Client: The target is a dinitrogenase iron-molybdenum cofactor biosynthesis domain-containing protein from Desulfobacterales, possibly just one domain of it.

Target sequence: MKIALTVWEDRISPVFDVANRLLLADIKQGRMVKTSLMEINPGSLPQLVEIFKRMGISVLICGAISEIPANIISDGGIQLIPFISGKTDHILDAYIIGKPIMPAFAMPGVKRCRRRRGQLLPLSGNEPNRGKRPGRVSS

Starting nanobody: QVQLVESGGGLVQAGGSLRLSCAASGITVGDFGMAWYRQDPGKQRALVARIYDDGYILYDDSVKGRFTISRDNAKNTVHLQMNSLKPEDTAVYYCNARLLGKNADYWGQGTQVTVSS

How does the nanobody sit?

Consultant: All structures and outcomes here are computed, so real binding may differ. Numbering runs sequentially along each chain, without an antibody scheme. CDR2 lies along the target helix bearing Asp89, His90, Asp93 and Ile97, with binder Arg50 and CDR3's Arg98 both pairing with that Asp93. CDR3 also reaches target strand residues Met32 and Thr35, while the framework meets target Gln29, Arg31, Ile97 and Lys99.

Client: What happens with Y52F and D54N in CDR2?

Consultant: The calculation strongly disfavors this mutant, and no reliable pose emerges. The replacements remove the hydroxyl of Tyr52, which hydrogen-bonds to target Asp93, and the charge of Asp54, which pairs with target Lys87. This pair alone cannot separate their effects.

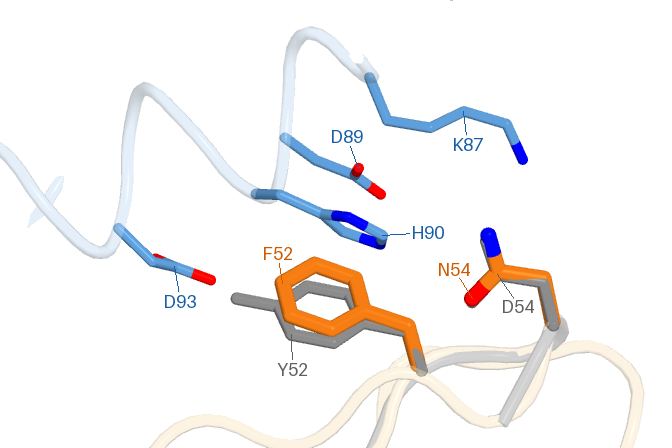
Y52F and D54N overlaid on the earlier pose near target Lys87, Asp89, His90 and Asp93, with old side chains gray, new ones orange and target residues blue. These views use one predicted model apiece and draw its polar contacts as dashes; the text follows the consensus of the predictions, so the two can differ.

Client: And I57L, also in CDR2?

Consultant: It is predicted to bind better and becomes the working design. Neither side chain touches the target consistently, so contacts don't explain the gain.

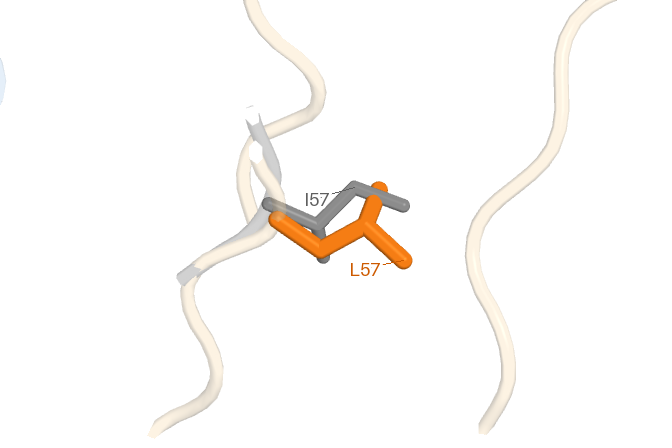
I57L, with no target residue close enough to draw.

Client: How about R98L in CDR3?

Consultant: Binding is predicted to be worse. Leucine still rests against target Met32 but cannot form arginine's salt bridge to target Asp93, suggesting that the charge matters. Arg98 stays.

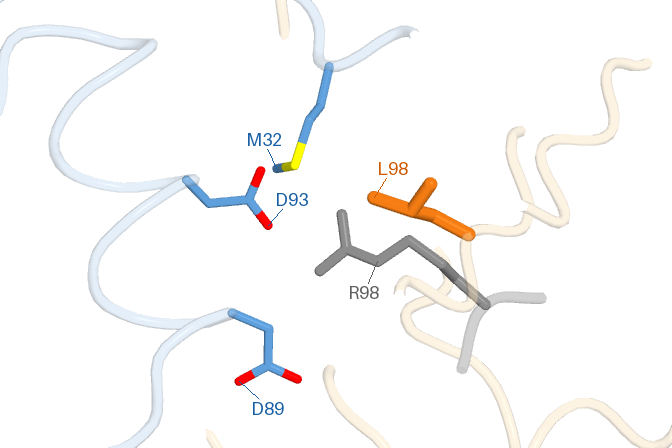
R98L beside target Met32, Asp89 and Asp93.

Client: What of Y52E with L58I?

Consultant: That mutant is much less likely to bind, by the model. Ile58 keeps leucine's contacts with target Asp93, Ile97 and Lys99. Glu52, however, gives up the ring's packing on target His90 and brings negative charge beside target Asp89 and Asp93. Binder Asp53 also ends up near that Asp89, so repulsion is a plausible cause.

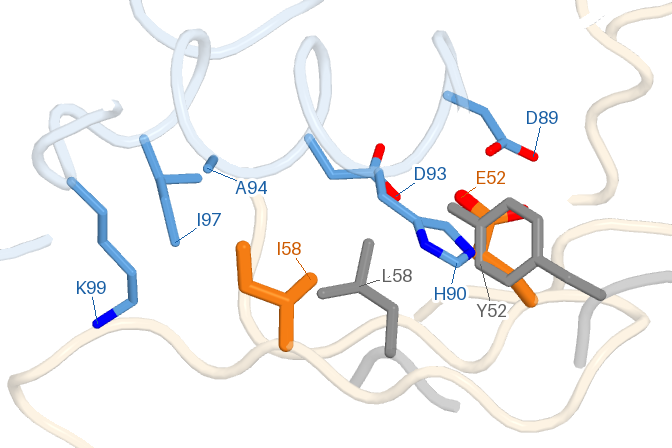
Y52E and L58I near target Asp89, His90, Asp93, Ile97 and Lys99.

Client: Suppose CDR3 takes G101F and N103D.

Consultant: The calculation favors this, and both join the working design. Where glycine made no lasting contact, Phe101 lies against target Val7, Asp10, Leu37 and Thr88. Asp103 loses asparagine's hydrogen bond to target Thr35 in this pose. Covering that largely nonpolar patch may outweigh the loss, though neither replacement is tested alone.

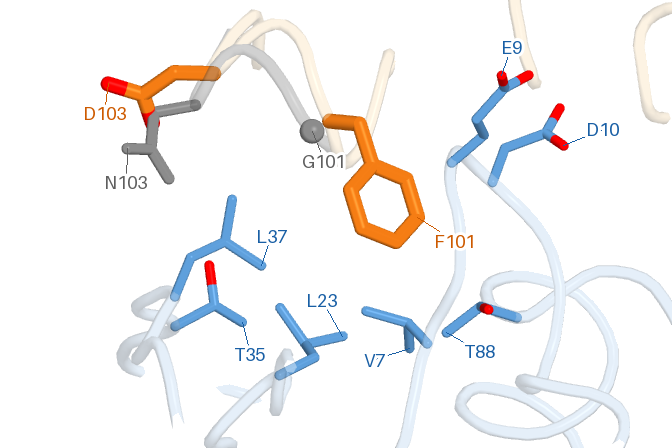
G101F and N103D near target Val7, Asp10, Thr35, Leu37 and Thr88.

Client: What about Y59P, R98Y and L100I?

Consultant: Together they are predicted to bind far worse. Proline, which has no backbone NH, loses Tyr59's main-chain hydrogen bond to target Lys99. Tyr98 keeps target Met32 but forfeits the bridge to target Asp93. Ile100 stays against target Leu23, Met32 and Leu92, so the lost polar links are the likelier causes.

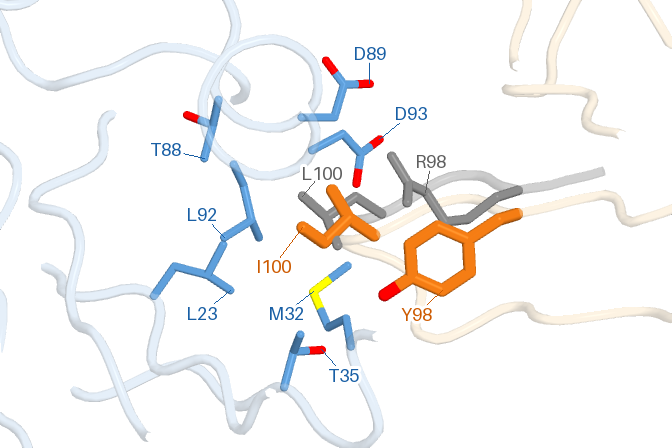
R98Y and L100I near target Leu23, Met32, Leu92 and Asp93.

Client: And Y52Q, L58M and R98N?

Consultant: This mutant is heavily disfavored by the calculation, and its placement is uncertain. It removes the ring against target Asp89 and His90, alters the leucine against target Ala94 and Ile97, and drops a charge partner of target Asp93. Any of these could contribute.

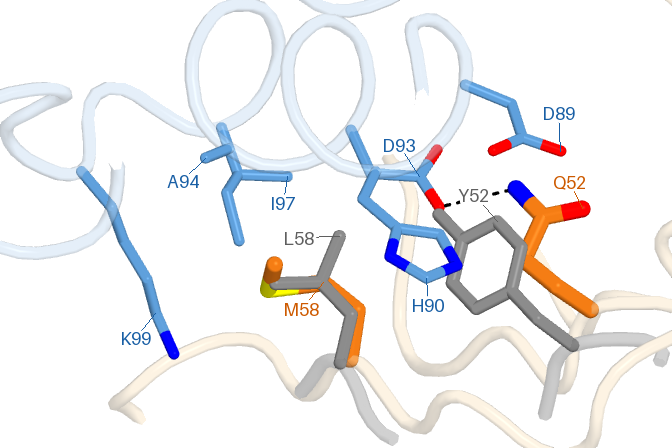
Y52Q and L58M near target Asp89, His90, Asp93, Ala94 and Ile97.

Client: How do L58Y and R98M fare?

Consultant: By the model, binding is far less likely, with no dependable pose. Tyrosine may be too bulky where Leu58 meets the target helix, and methionine cannot replace Arg98's salt bridge to target Asp93.

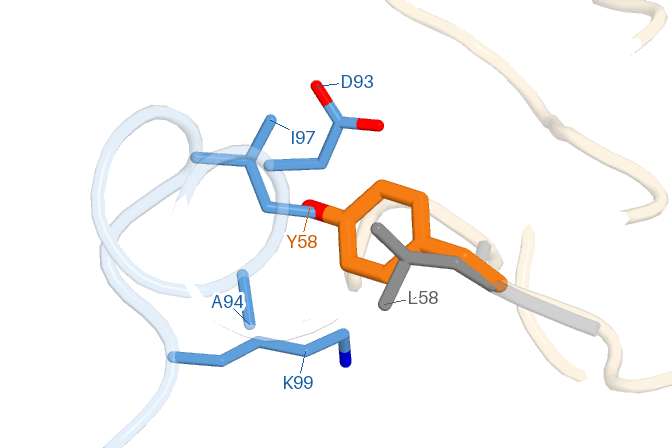
L58Y overlaid on the earlier pose near target Asp93, Ala94, Ile97 and Lys99.

Client: What about Y59F in CDR2 with A104L in CDR3?

Consultant: This mutant is predicted to bind better, so both are carried forward. Phe59 preserves the backbone hydrogen bond to target Lys99, and binder position 104 has no persistent contact before or after. The contacts leave the improvement unexplained.

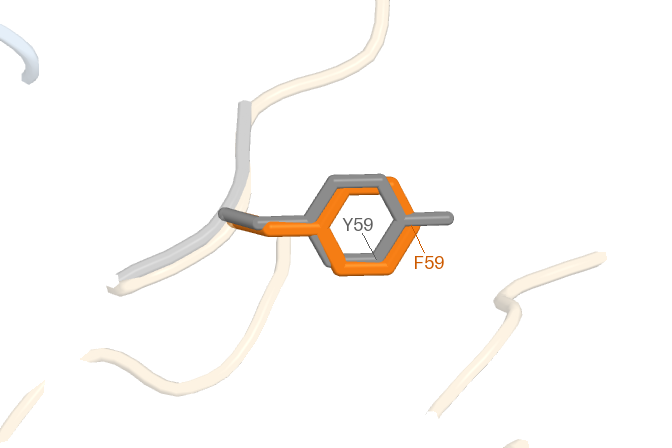
Y59F, with no target residue close enough to draw.

Client: And Y52F, L100I and D105N?

Consultant: The calculation favors them, and all three enter the working design. Phe52 loses the hydrogen bond to target Asp93 but packs against it, Asp89 and His90. Ile100 keeps leucine's contacts and adds target Leu23, Thr88 and a backbone hydrogen bond to Thr35. Asn105 bonds to the backbone of target Met32, where aspartate had no stable partner. Framework Tyr37 and Arg45 also settle against target Arg31.

Credit can't be divided, but the hydroxyl at 52 appears dispensable here. That casts suspicion on D54N in the earlier pair, although the background differs.

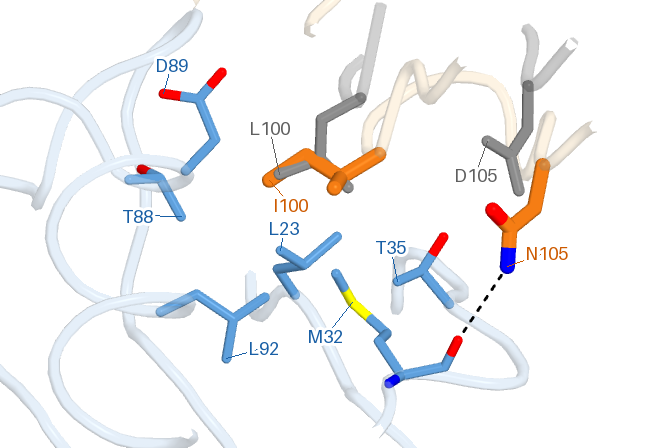
L100I and D105N near target Leu23, Met32, Thr35, Thr88 and Leu92.

Client: What do F52S, F59Y and I100T do?

Consultant: Predicted binding is much worse, and the model finds no convincing pose. Serine removes the ring from the target helix, while threonine puts a smaller, polar group among target Leu23, Met32 and Leu92. Lost packing seems more likely responsible than Tyr59, which earlier working designs carry.

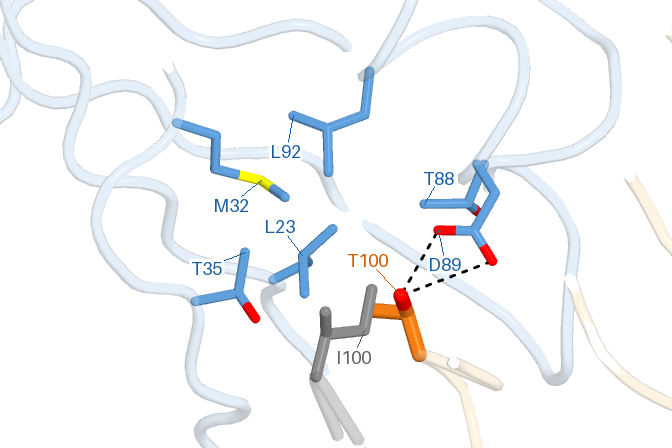
I100T near target Leu23, Met32, Thr88 and Leu92.

Client: How about F32Y in CDR1, with F52Y and D53T?

Consultant: These are strongly disfavored by the calculation. Tyr52 regains its hydrogen bond to target Asp93, Thr53 removes a like charge near target Asp89, and binder position 32 stays off the interface. Those changes look harmless, but some packing disappears elsewhere: Arg45 on target Arg31, Arg50 on target Asp93 and Arg98 on target Met32. Altered loop shape is one guess.

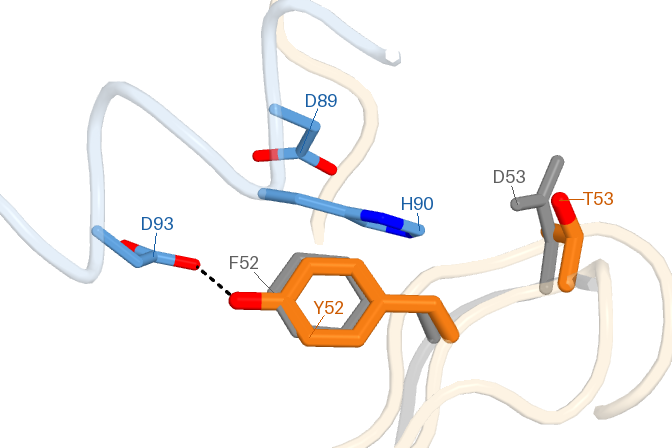
F52Y and D53T beside target Asp89, His90 and Asp93.

Client: And F52L with R98N?

Consultant: The model makes this mutant far less likely to bind and cannot place it reliably. Leucine lacks the flat face that Phe52 lays against target Asp89, His90 and Asp93, and Asn98 cannot form the salt bridge. Both may contribute.

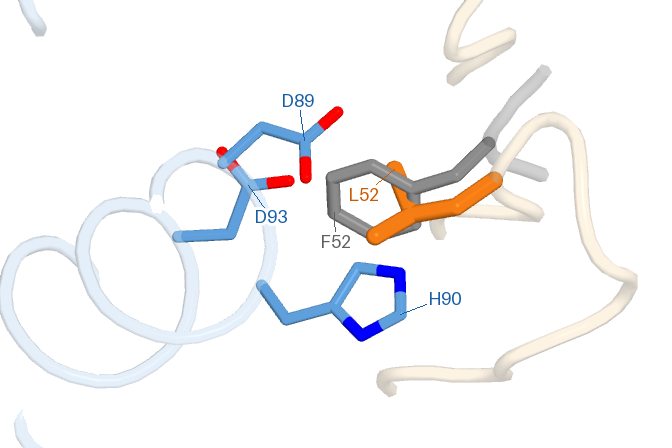
F52L beside target Asp89, His90 and Asp93.

Client: What about Y56P in CDR2?

Consultant: It is predicted to bind far worse, without a trustworthy pose. Proline removes the ring resting on target His90 and restricts the backbone, so either lost packing or a distorted loop could be responsible.

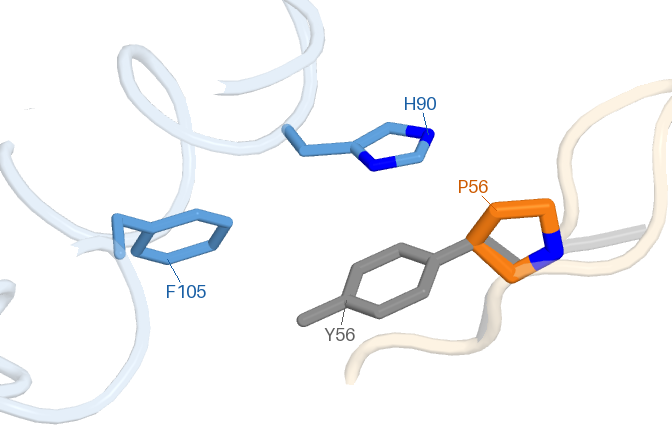
Y56P overlaid on the earlier pose near target His90 and Phe105.

Client: And L58I by itself?

Consultant: Predicted binding is about unchanged, so Leu58 stays. Isoleucine keeps contact with target Asp93 but loses target Ile97 and Lys99, apparently at little cost. This points to Glu52 as the problem in the earlier Y52E and L58I mutant.

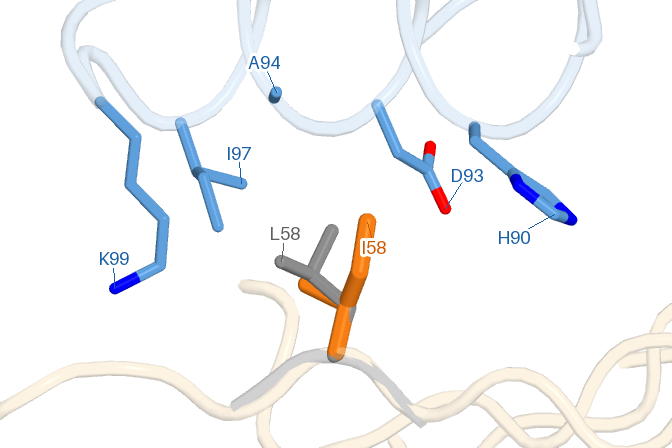
L58I near target Asp93, Ala94, Ile97 and Lys99.

Client: What comes of G30S in CDR1 with F59Y?

Consultant: The calculation has no real preference, and neither is adopted. Ser30, like the glycine, makes no regular target contact, and Tyr59 retains the backbone bond to target Lys99.

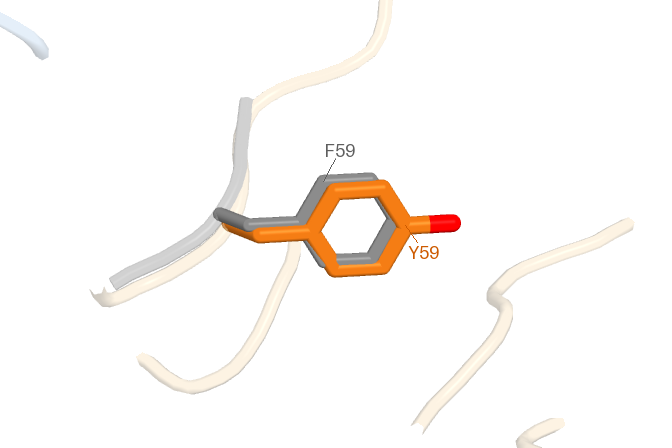
F59Y, with no target residue close enough to draw.

Client: How about R50M and Y56S in CDR2?

Consultant: Binding is much less likely, by the model. Met50 loses the salt bridge and only grazes target Asp93, while Ser56 scarcely reaches target His90. The nanobody shifts, gaining contacts such as an Asp53 hydrogen bond to that His90 but losing framework packing on target Gln29 and Arg31. The original side chains may help hold its orientation.

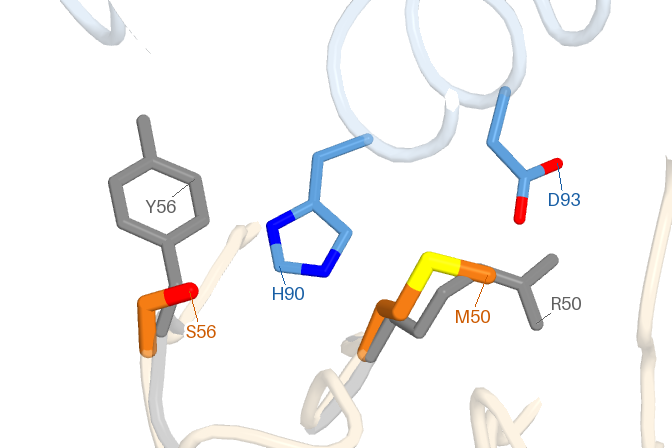
R50M and Y56S near target His90 and Asp93, with the old binder overlaid on the new pose.

Client: And F59Y alone?

Consultant: It is predicted to bind about equally well, and Phe59 stays. The bond to target Lys99 uses the backbone, so the hydroxyl probably matters little. That suggests A104L supplied the earlier gain, though this background differs.

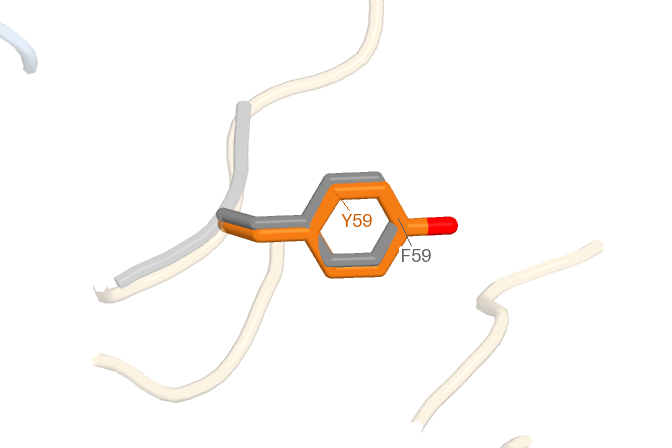
F59Y alone, with no target residue close enough to draw.

Client: Which design comes out best?

Consultant: The working design carrying Y52F, I57L, Y59F, L100I, G101F, N103D, A104L and D105N. It is predicted to bind far better than the start, with a confidently modelled interface in which Asp103 now hydrogen-bonds to target Thr35.

Final sequence: QVQLVESGGGLVQAGGSLRLSCAASGITVGDFGMAWYRQDPGKQRALVARIFDDGYLLFDDSVKGRFTISRDNAKNTVHLQMNSLKPEDTAVYYCNARLIFKDLNYWGQGTQVTVSS

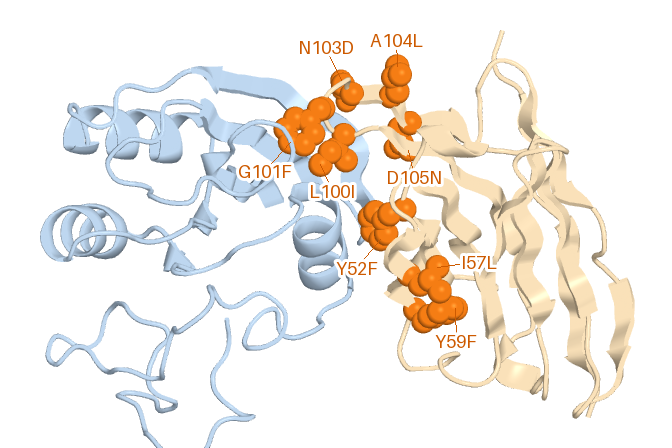
The final complex, with the target pale blue, the binder pale orange and side chains that differ from the start as orange spheres.

Client: So what does this target want?

Consultant: The predictions favor positive partners for target Asp93, at binder positions 50 and 98, and aromatic rings at 52 and 56 around target His90. They also favor keeping binder Asp54 opposite target Lys87. The evidence is most direct for Arg98 and Tyr56, each replaced alone.

In CDR3, the favored designs put a branched hydrophobic residue at 100 against target Leu23, Met32 and Leu92, phenylalanine at 101 against target Val7 and Leu37, and hydrogen-bonding groups at 103 and 105 along the target strand. Position 58 accepts leucine or isoleucine, and 59 phenylalanine or tyrosine. Leucines at 57 and 104 appear helpful without direct contact.

The predictions argue against an acidic or small residue at 52, uncharged replacements for Arg98, and proline at 56 or perhaps 59.